# Anatomy of a Minibinder Interface on a Brachybacterium TNase-like Domain

## The starting design and how it sits

The target is a TNase-like domain-containing protein from Brachybacterium, possibly shown here as a single domain. The binder is a minibinder of 63 residues. Structures and binding effects alike are computed predictions, not measurements, and whether any of these designs really binds is unknown.

Target sequence: MAIAPLRALLTLAAFAPLTVACTPLAPTEATTDTAAVDYVLDGDTIEVTDSEGENKRVRLLGINTPELPHDDEPGQCGGEAAAEQLRALLPEGTAIELISDPQADDEDRYGRLLRYVELEDGTDTGAALIAAGYAYAWAPSSEPAPTRTADYEAATATARDAGAGSWRACPDLDQSK

Starting design: GLTAEEYPRLLFRLQKRAKNDPRGLEPFRRAIEEAKAAGLSSKNVDFYMQVFERLKEKYAAQQ

Co-folded model of the target and the binder:
Amino acid sequence: MAIAPLRALLTLAAFAPLTVACTPLAPTEATTDTAAVDYVLDGDTIEVTDSEGENKRVRLLGINTPELPHDDEPGQCGGEAAAEQLRALLPEGTAIELISDPQADDEDRYGRLLRYVELEDGTDTGAALIAAGYAYAWAPSSEPAPTRTADYEAATATARDAGAGSWRACPDLDQSK
Amino acid sequence: GLTAEEYPRLLFRLQKRAKNDPRGLEPFRRAIEEAKAAGLSSKNVDFYMQVFERLKEKYAAQQ
Repeated sequence: MAIAPLRALLTLAAFAPLTVACTPLAPTEATTDTAAVDYVLDGDTIEVTDSEGENKRVRLLGINTPELPHDDEPGQCGGEAAAEQLRALLPEGTAIELISDPQADDEDRYGRLLRYVELEDGTDTGAALIAAGYAYAWAPSSEPAPTRTADYEAATATARDAGAGSWRACPDLDQSK
Repeated sequence: GLTAEEYPRLLFRLQKRAKNDPRGLEPFRRAIEEAKAAGLSSKNVDFYMQVFERLKEKYAAQQ
């Protein structure tokens, strides 16, 4: 009695390459980095040295201040006062925290870092300028607003209604270009 | 001696010197140690020490 072994049918499975769809993940959390102030350029812009020793320009996120004079253009009402107030908060060499916002770009089209700037004690310098009447809330109209915008808008209204800082002399503070 | 509040301006000047000349590294390091002794916060001291170490590494790589 001879039992012939059943030959299993070998199916040649084609080796399909494994395709891994990698979608780049956008940052979902704020970053915080220490830097030192080199100097204040105007009421919403500073230059810093980062932890690598590199110079960076930082645009204070979520606020705007009147322009300083440059080239042939005269400054706007309140621009020098805003710059002076920011210099008082940020003396040269002051260590600060640069805080990004996941709802905003990391840099603007000029290559400036878009950051909230906080003192070591937690003071939000943009909020302080608004409360003192030297800055106002500002955000691009076509994007989700930066996370602190609602608080900045409320602080702007309070400072304006009180005539704080530059508001009395510069009633069009929030219409700076 | 300077107070802790006065050291940031000195550290700014010495950092700037050290960024342009390796002979500025040791005065910068000493000023960071003095600032620590005067009560500058550990966060600020650690930041400046990190900058110092990065500058030292850059100069060593040029040798």

Two binder helices, helix 1 and helix 3, lie against a patch of target strands and loops. From helix 1, P8 packs on target G93, F12 reaches D38 and E92, and Q15 and K19 hydrogen-bond to T49. From helix 3, F47 sits among target T34, A35, A36, D50 and S51, while Y48 hydrogen-bonds to the backbone of G93. Around them lies charge: binder K43, R54 and K58 form salt bridges with target E97, E52 and E54. In the loop before helix 3, S41 hydrogen-bonds to target E120.

This design is the first reference. Each variant is compared with the reference of the moment and replaces it only if it comes out ahead.

## Charge on helix 3 and the head of helix 1

The first variant carries two mutations, K to L at position 43 and R to K at position 54. It comes out far behind in the prediction, and the reference stays. In the reference, both side chains form salt bridges, K43 with target E97 and R54 with target E52. The model finds no dependable placement for the variant, so its new contacts can't be read. Leucine has no charge to offer E97, which may contribute, but the two mutations are not separated.

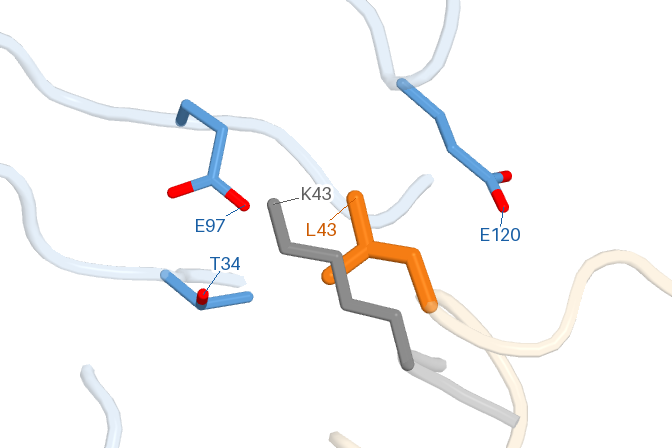
Close-up of K43L, with the old side chain in gray, the new one in orange and target residues T34, E97 and E120 in blue. Only one of the repeated predictions is pictured each time, with dashes for its possible hydrogen bonds; the description keeps to bonds found in a majority of the models.

The next variant has a single mutation, P to L at position 8. It comes out far ahead in the prediction and becomes the new reference. Near the start of helix 1, P8 touches only target G93, whereas L8 packs on both G93 and T94. F12 also gains contact with A36 and T49, although Q15 and K19 lose their hydrogen bonds to T49. A likely reason is that leucine's larger nonpolar side chain covers more of this surface.

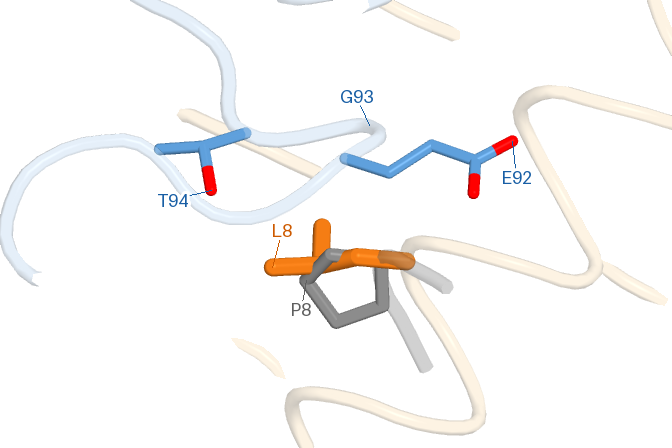
Close-up of P8L beside target residues E92, G93 and T94.

## The aromatic centre of helix 3

Two mutations on helix 3 follow: F to V at position 47 and Q to D at position 50. In the prediction this variant falls far behind, so the reference keeps L8 and is otherwise unchanged. F47 packs on target T34, A35, A36, D50, S51 and A95, and Q50 packs on S51. No reliable pose emerges for the variant. Valine is much smaller than phenylalanine and may fill the site poorly, but the added negative charge at position 50 could also matter.

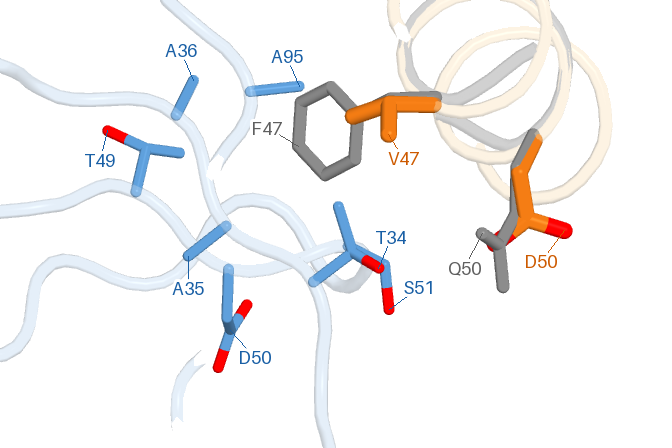
Close-up of F47V and Q50D, laid onto the earlier design's pose, with target residues T34, A35, A36, T49, D50, S51 and A95.

Another pair combines K to M at position 43 with F to W at position 47. The prediction again puts the variant far behind, and the reference stays. Here the pose can be read. M43 still packs on target E97 and E120 but loses the salt bridge with E97. W47 keeps its contacts with T34, A35, A36 and A95, gains one with T49, and loses D50 and S51. The lost charge pairing is a plausible cost, though tryptophan's greater bulk may be another.

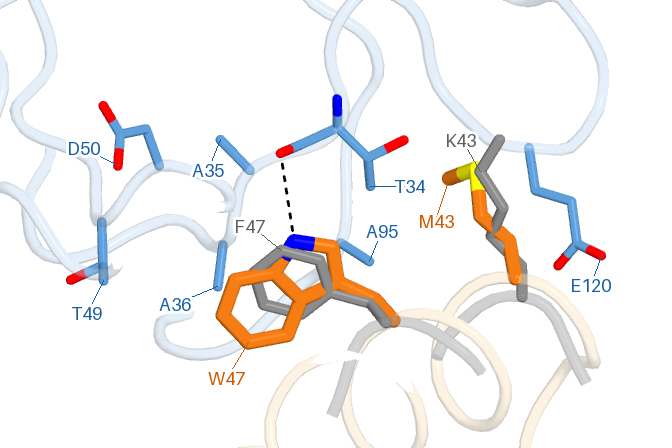
Close-up of K43M and F47W with target residues T34, A35, A36, T49, D50, A95 and E120.

Next come Y to R at position 7 and R to K at position 54. This variant comes out ahead in the prediction and becomes the reference. Position 7, on helix 1, has no steady target contact before or after. K54 keeps the packing and salt bridge with target E52 and adds a hydrogen bond to S51. Lysine preserves the positive charge that suits E52, but the gain can't be assigned to either mutation alone.

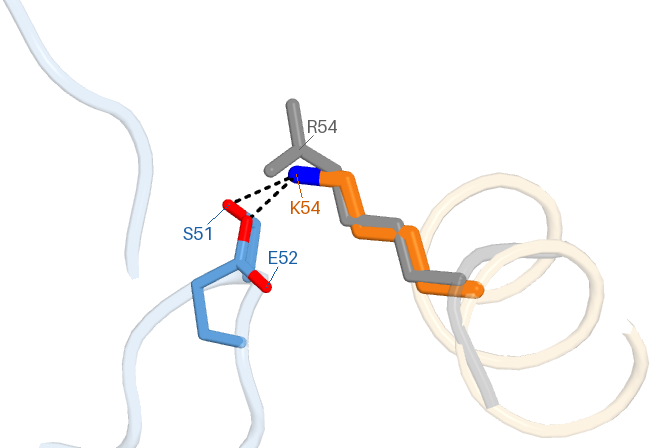
Close-up of R54K beside target residues S51 and E52.

Position 47 returns by itself, with F to E. The variant lands far behind in the prediction, and the reference stands. Phenylalanine's contacts with target T34, A35, A36, D50, S51 and A95 give way to a pose too uncertain to interpret. With no second mutation to share the blame, the change at 47 accounts for the drop. A charged side chain probably fits badly among the alanines.

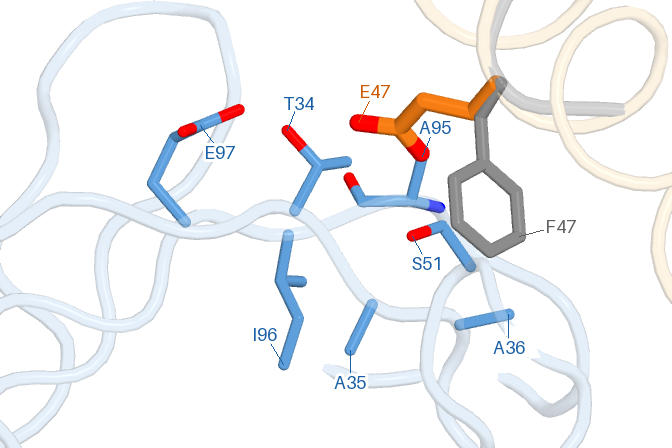
Close-up of F47E, laid onto the earlier design's pose, with target residues T34, A35, A36, S51, A95, I96 and E97.

## Helix 1 along the strands

On helix 1, one variant changes L to R at position 8 and K to R at position 16. It comes out far behind in the prediction, leaving the reference in place. R8 still packs on target G93 and T94, but R16 loses the salt bridge that K16 makes with D38. E5 also loses P91, and F12 loses A36. Since arginine is positive like lysine, charge alone doesn't explain the loss at 16. The two effects remain tangled.

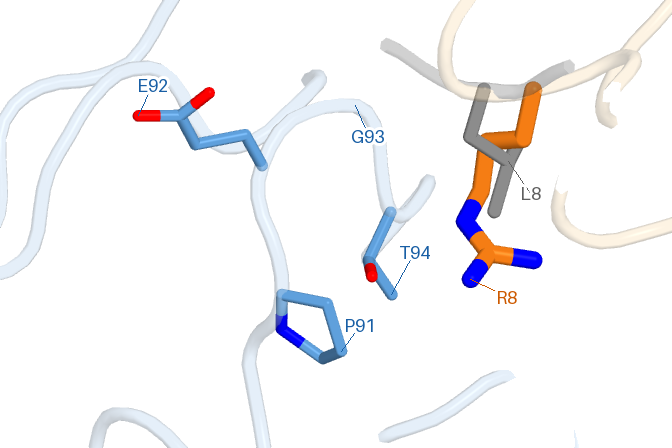
Close-up of L8R with target residues P91, E92, G93 and T94.

Position 8 is then changed alone, from L to M. The prediction places this variant behind, and leucine stays in the reference. Both side chains are nonpolar, and both pack on target G93 and T94. The listed contacts therefore don't explain the difference.

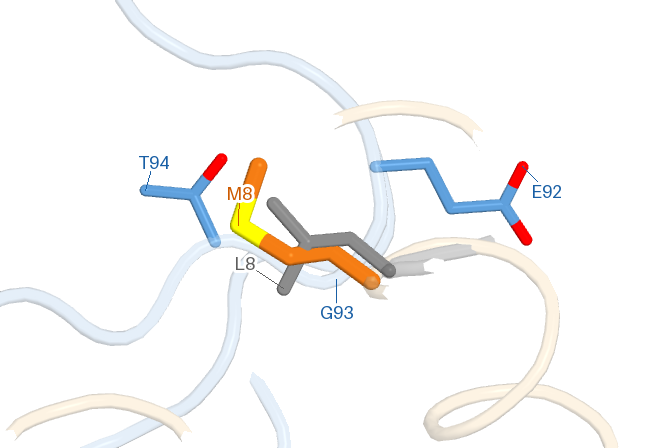
Close-up of L8M beside target residues E92, G93 and T94.

Further along the helix, F becomes M at position 12 and Q becomes L at position 15. Together they come out ahead in the prediction, and the variant is the new reference. M12 keeps target A36, T49, E92 and G93 but gives up V37 and D38. Q15 has only marginal contact with T49, while L15 packs on it. Y48 regains packing on G93, and K54 loses its hydrogen bond to S51. Leucine's nonpolar side chain may suit the packing at T49, though the pair shares the credit.

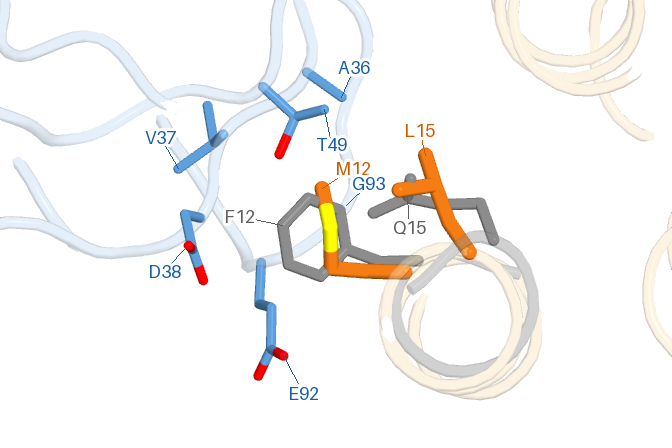
Close-up of F12M and Q15L with target residues A36, V37, D38, T49, E92 and G93.

## The loop and the far end of helix 1

One variant joins R to Q at position 13, on helix 1, with S to F at position 41, in the loop. It finishes far behind in the prediction, so the reference is kept. R13 has no steady target contact, and Q13 only grazes E92. S41 hydrogen-bonds to target E120, whereas F41 makes no steady contact. Phenylalanine's side chain can't replace that hydrogen bond, which may explain part of the loss.

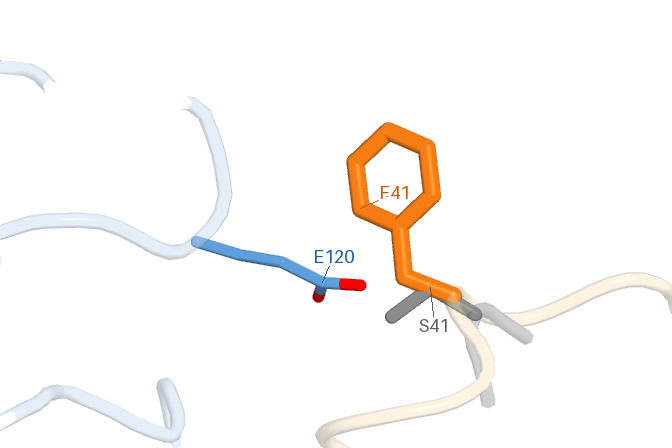
Close-up of S41F beside target residue E120.

L to R at position 8 comes back, now with K to Y at position 19. The variant comes out behind in the prediction, and the reference holds. R8 keeps target G93 but not T94. K19 hydrogen-bonds to N55 and to the backbone of G53, while Y19 instead packs on G53 and E54. A charged side chain at position 8 may be a poor match for a contact made by packing, but the change at 19 could also contribute.

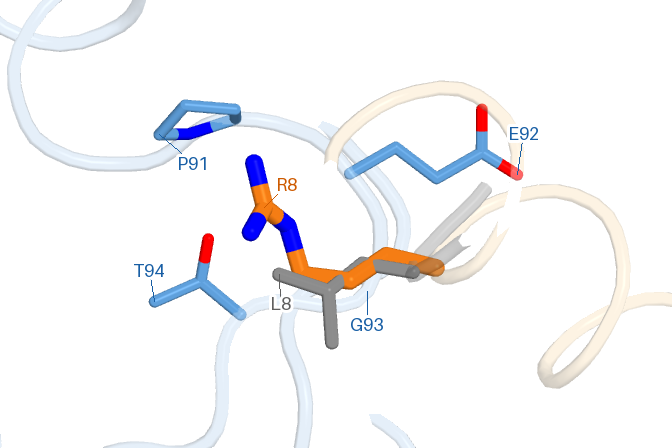
Close-up of L8R with target residues P91, E92, G93 and T94.

## Helix 3 from its centre to its charged end

Back on helix 3, F becomes Y at position 47 and V becomes F at position 51. In the prediction the pair drops far behind, and the reference remains. Y47 still packs on target A35 and A36 and hydrogen-bonds to the backbone of T49 and D50, but it no longer packs on T34, D50 or S51. F51 leaves S51 for E52 and G53. The extra hydroxyl at 47 or the bulk at 51 may disturb the fit, and the variant can't say which.

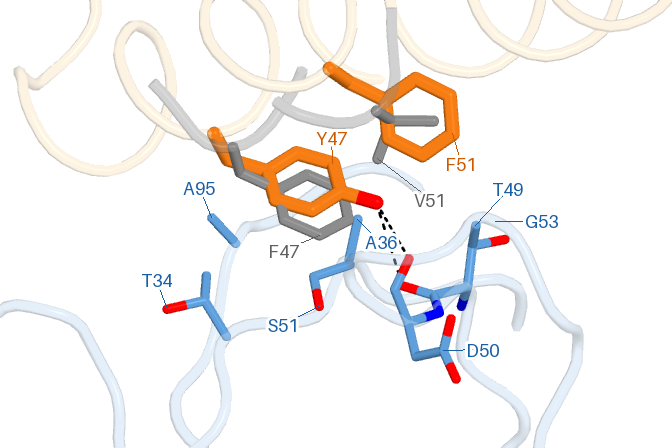
Close-up of F47Y and V51F with target residues T34, A36, T49, D50, S51, G53 and A95.

A single mutation, K to Y at position 54, comes next. The prediction calls it level with the reference, which stays as it was. Y54 still packs on target E52 but can't form K54's salt bridge. Elsewhere K19 gains a salt bridge with E54, which may offset that loss.

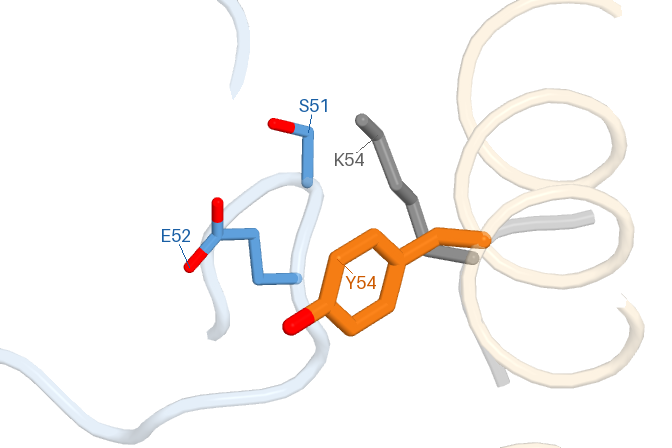
Close-up of K54Y beside target residues S51 and E52.

## Where both helices meet G93

On helix 1, M changes to T at position 12 and R to K at position 13. The variant comes out behind in the prediction and is set aside. M12 packs on target A36, T49, E92 and G93; T12 has only a hydrogen bond to E92. Position 13 lacks steady contact either way. Threonine's smaller side chain probably covers less of the surface, although K16 also loses its salt bridge with D38.

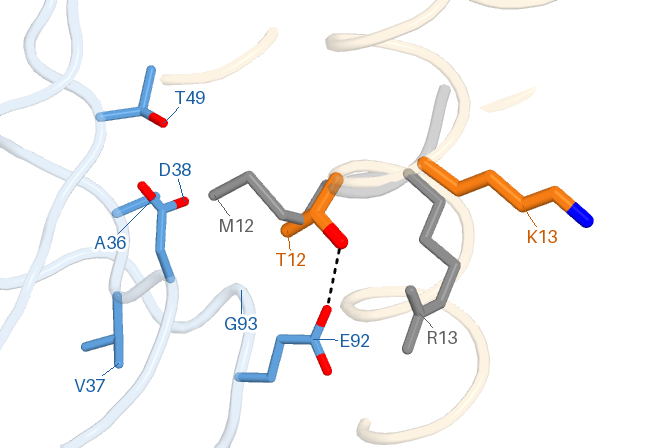
Close-up of M12T and R13K with target residues A36, V37, D38, T49, E92 and G93.

On helix 3, Y changes to F at position 48 and V to I at position 51. This variant comes out far behind in the prediction, and the reference is unchanged. Y48 packs on target G93 and hydrogen-bonds to its backbone; F48 hardly reaches it. I51 keeps S51 and adds E52. Phenylalanine lacks tyrosine's hydroxyl, so the lost hydrogen bond is a likely factor, but not an isolated one.

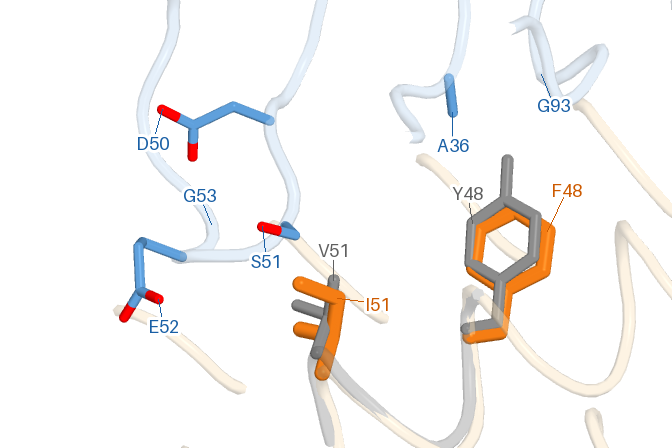
Close-up of Y48F and V51I with target residues A36, D50, S51, E52, G53 and G93.

At position 5, near the start of helix 1, E changes to F. The variant ties with the reference in the prediction, so E5 is retained. Either side chain packs on target P91, which fits the even result.

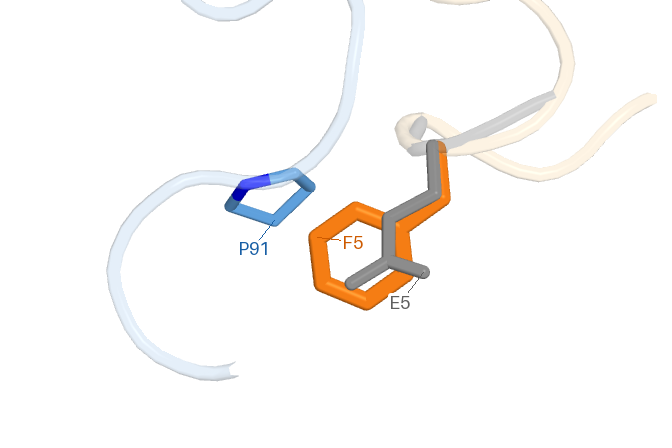
Close-up of E5F beside target residue P91.

## The best design and what this target wants

The overall best is the reference carrying Y7R, P8L, F12M, Q15L and R54K. It comes out far ahead of the starting design in the prediction.

Best design: GLTAEERLRLLMRLLKRAKNDPRGLEPFRRAIEEAKAAGLSSKNVDFYMQVFEKLKEKYAAQQ

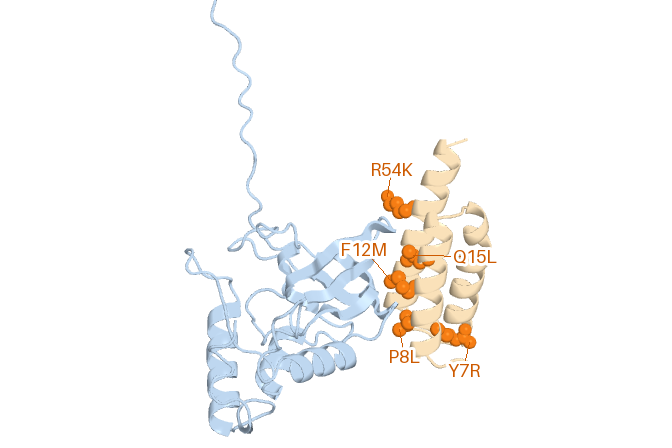
The whole complex, with the target in pale blue, the binder in pale orange and side chains that differ from the start as orange spheres.

The predictions favor a nonpolar centre framed by positive charge. Phenylalanine at 47 is the firmest anchor: glutamate alone does great harm, and variants with valine, tryptophan or tyrosine also fall far behind, though each has a second mutation. At position 8, leucine beats proline and methionine when changed alone, and both variants with arginine lose ground. Methionine at 12 and leucine at 15 are favored as a pair, while threonine at 12 appears in a weaker variant.

Around this centre, lysine at 43 is worth keeping opposite target E97, since both variants without it fall far behind. Tyrosine at 48 and serine at 41 also merit caution, because losing their hydrogen bonds coincides with large drops. So do valine at 51 and the lysines at 16 and 19, though their effects are never isolated. Positions 5 and 54 look more tolerant, each accepting an aromatic side chain without a clear change.

For a new binder, the predictions favor filling the strand surface with well-fitted nonpolar side chains and placing lysines opposite the target's acidic residues. They advise against putting charge at the centre, or assuming that a larger side chain, or one with similar contacts, will do as well.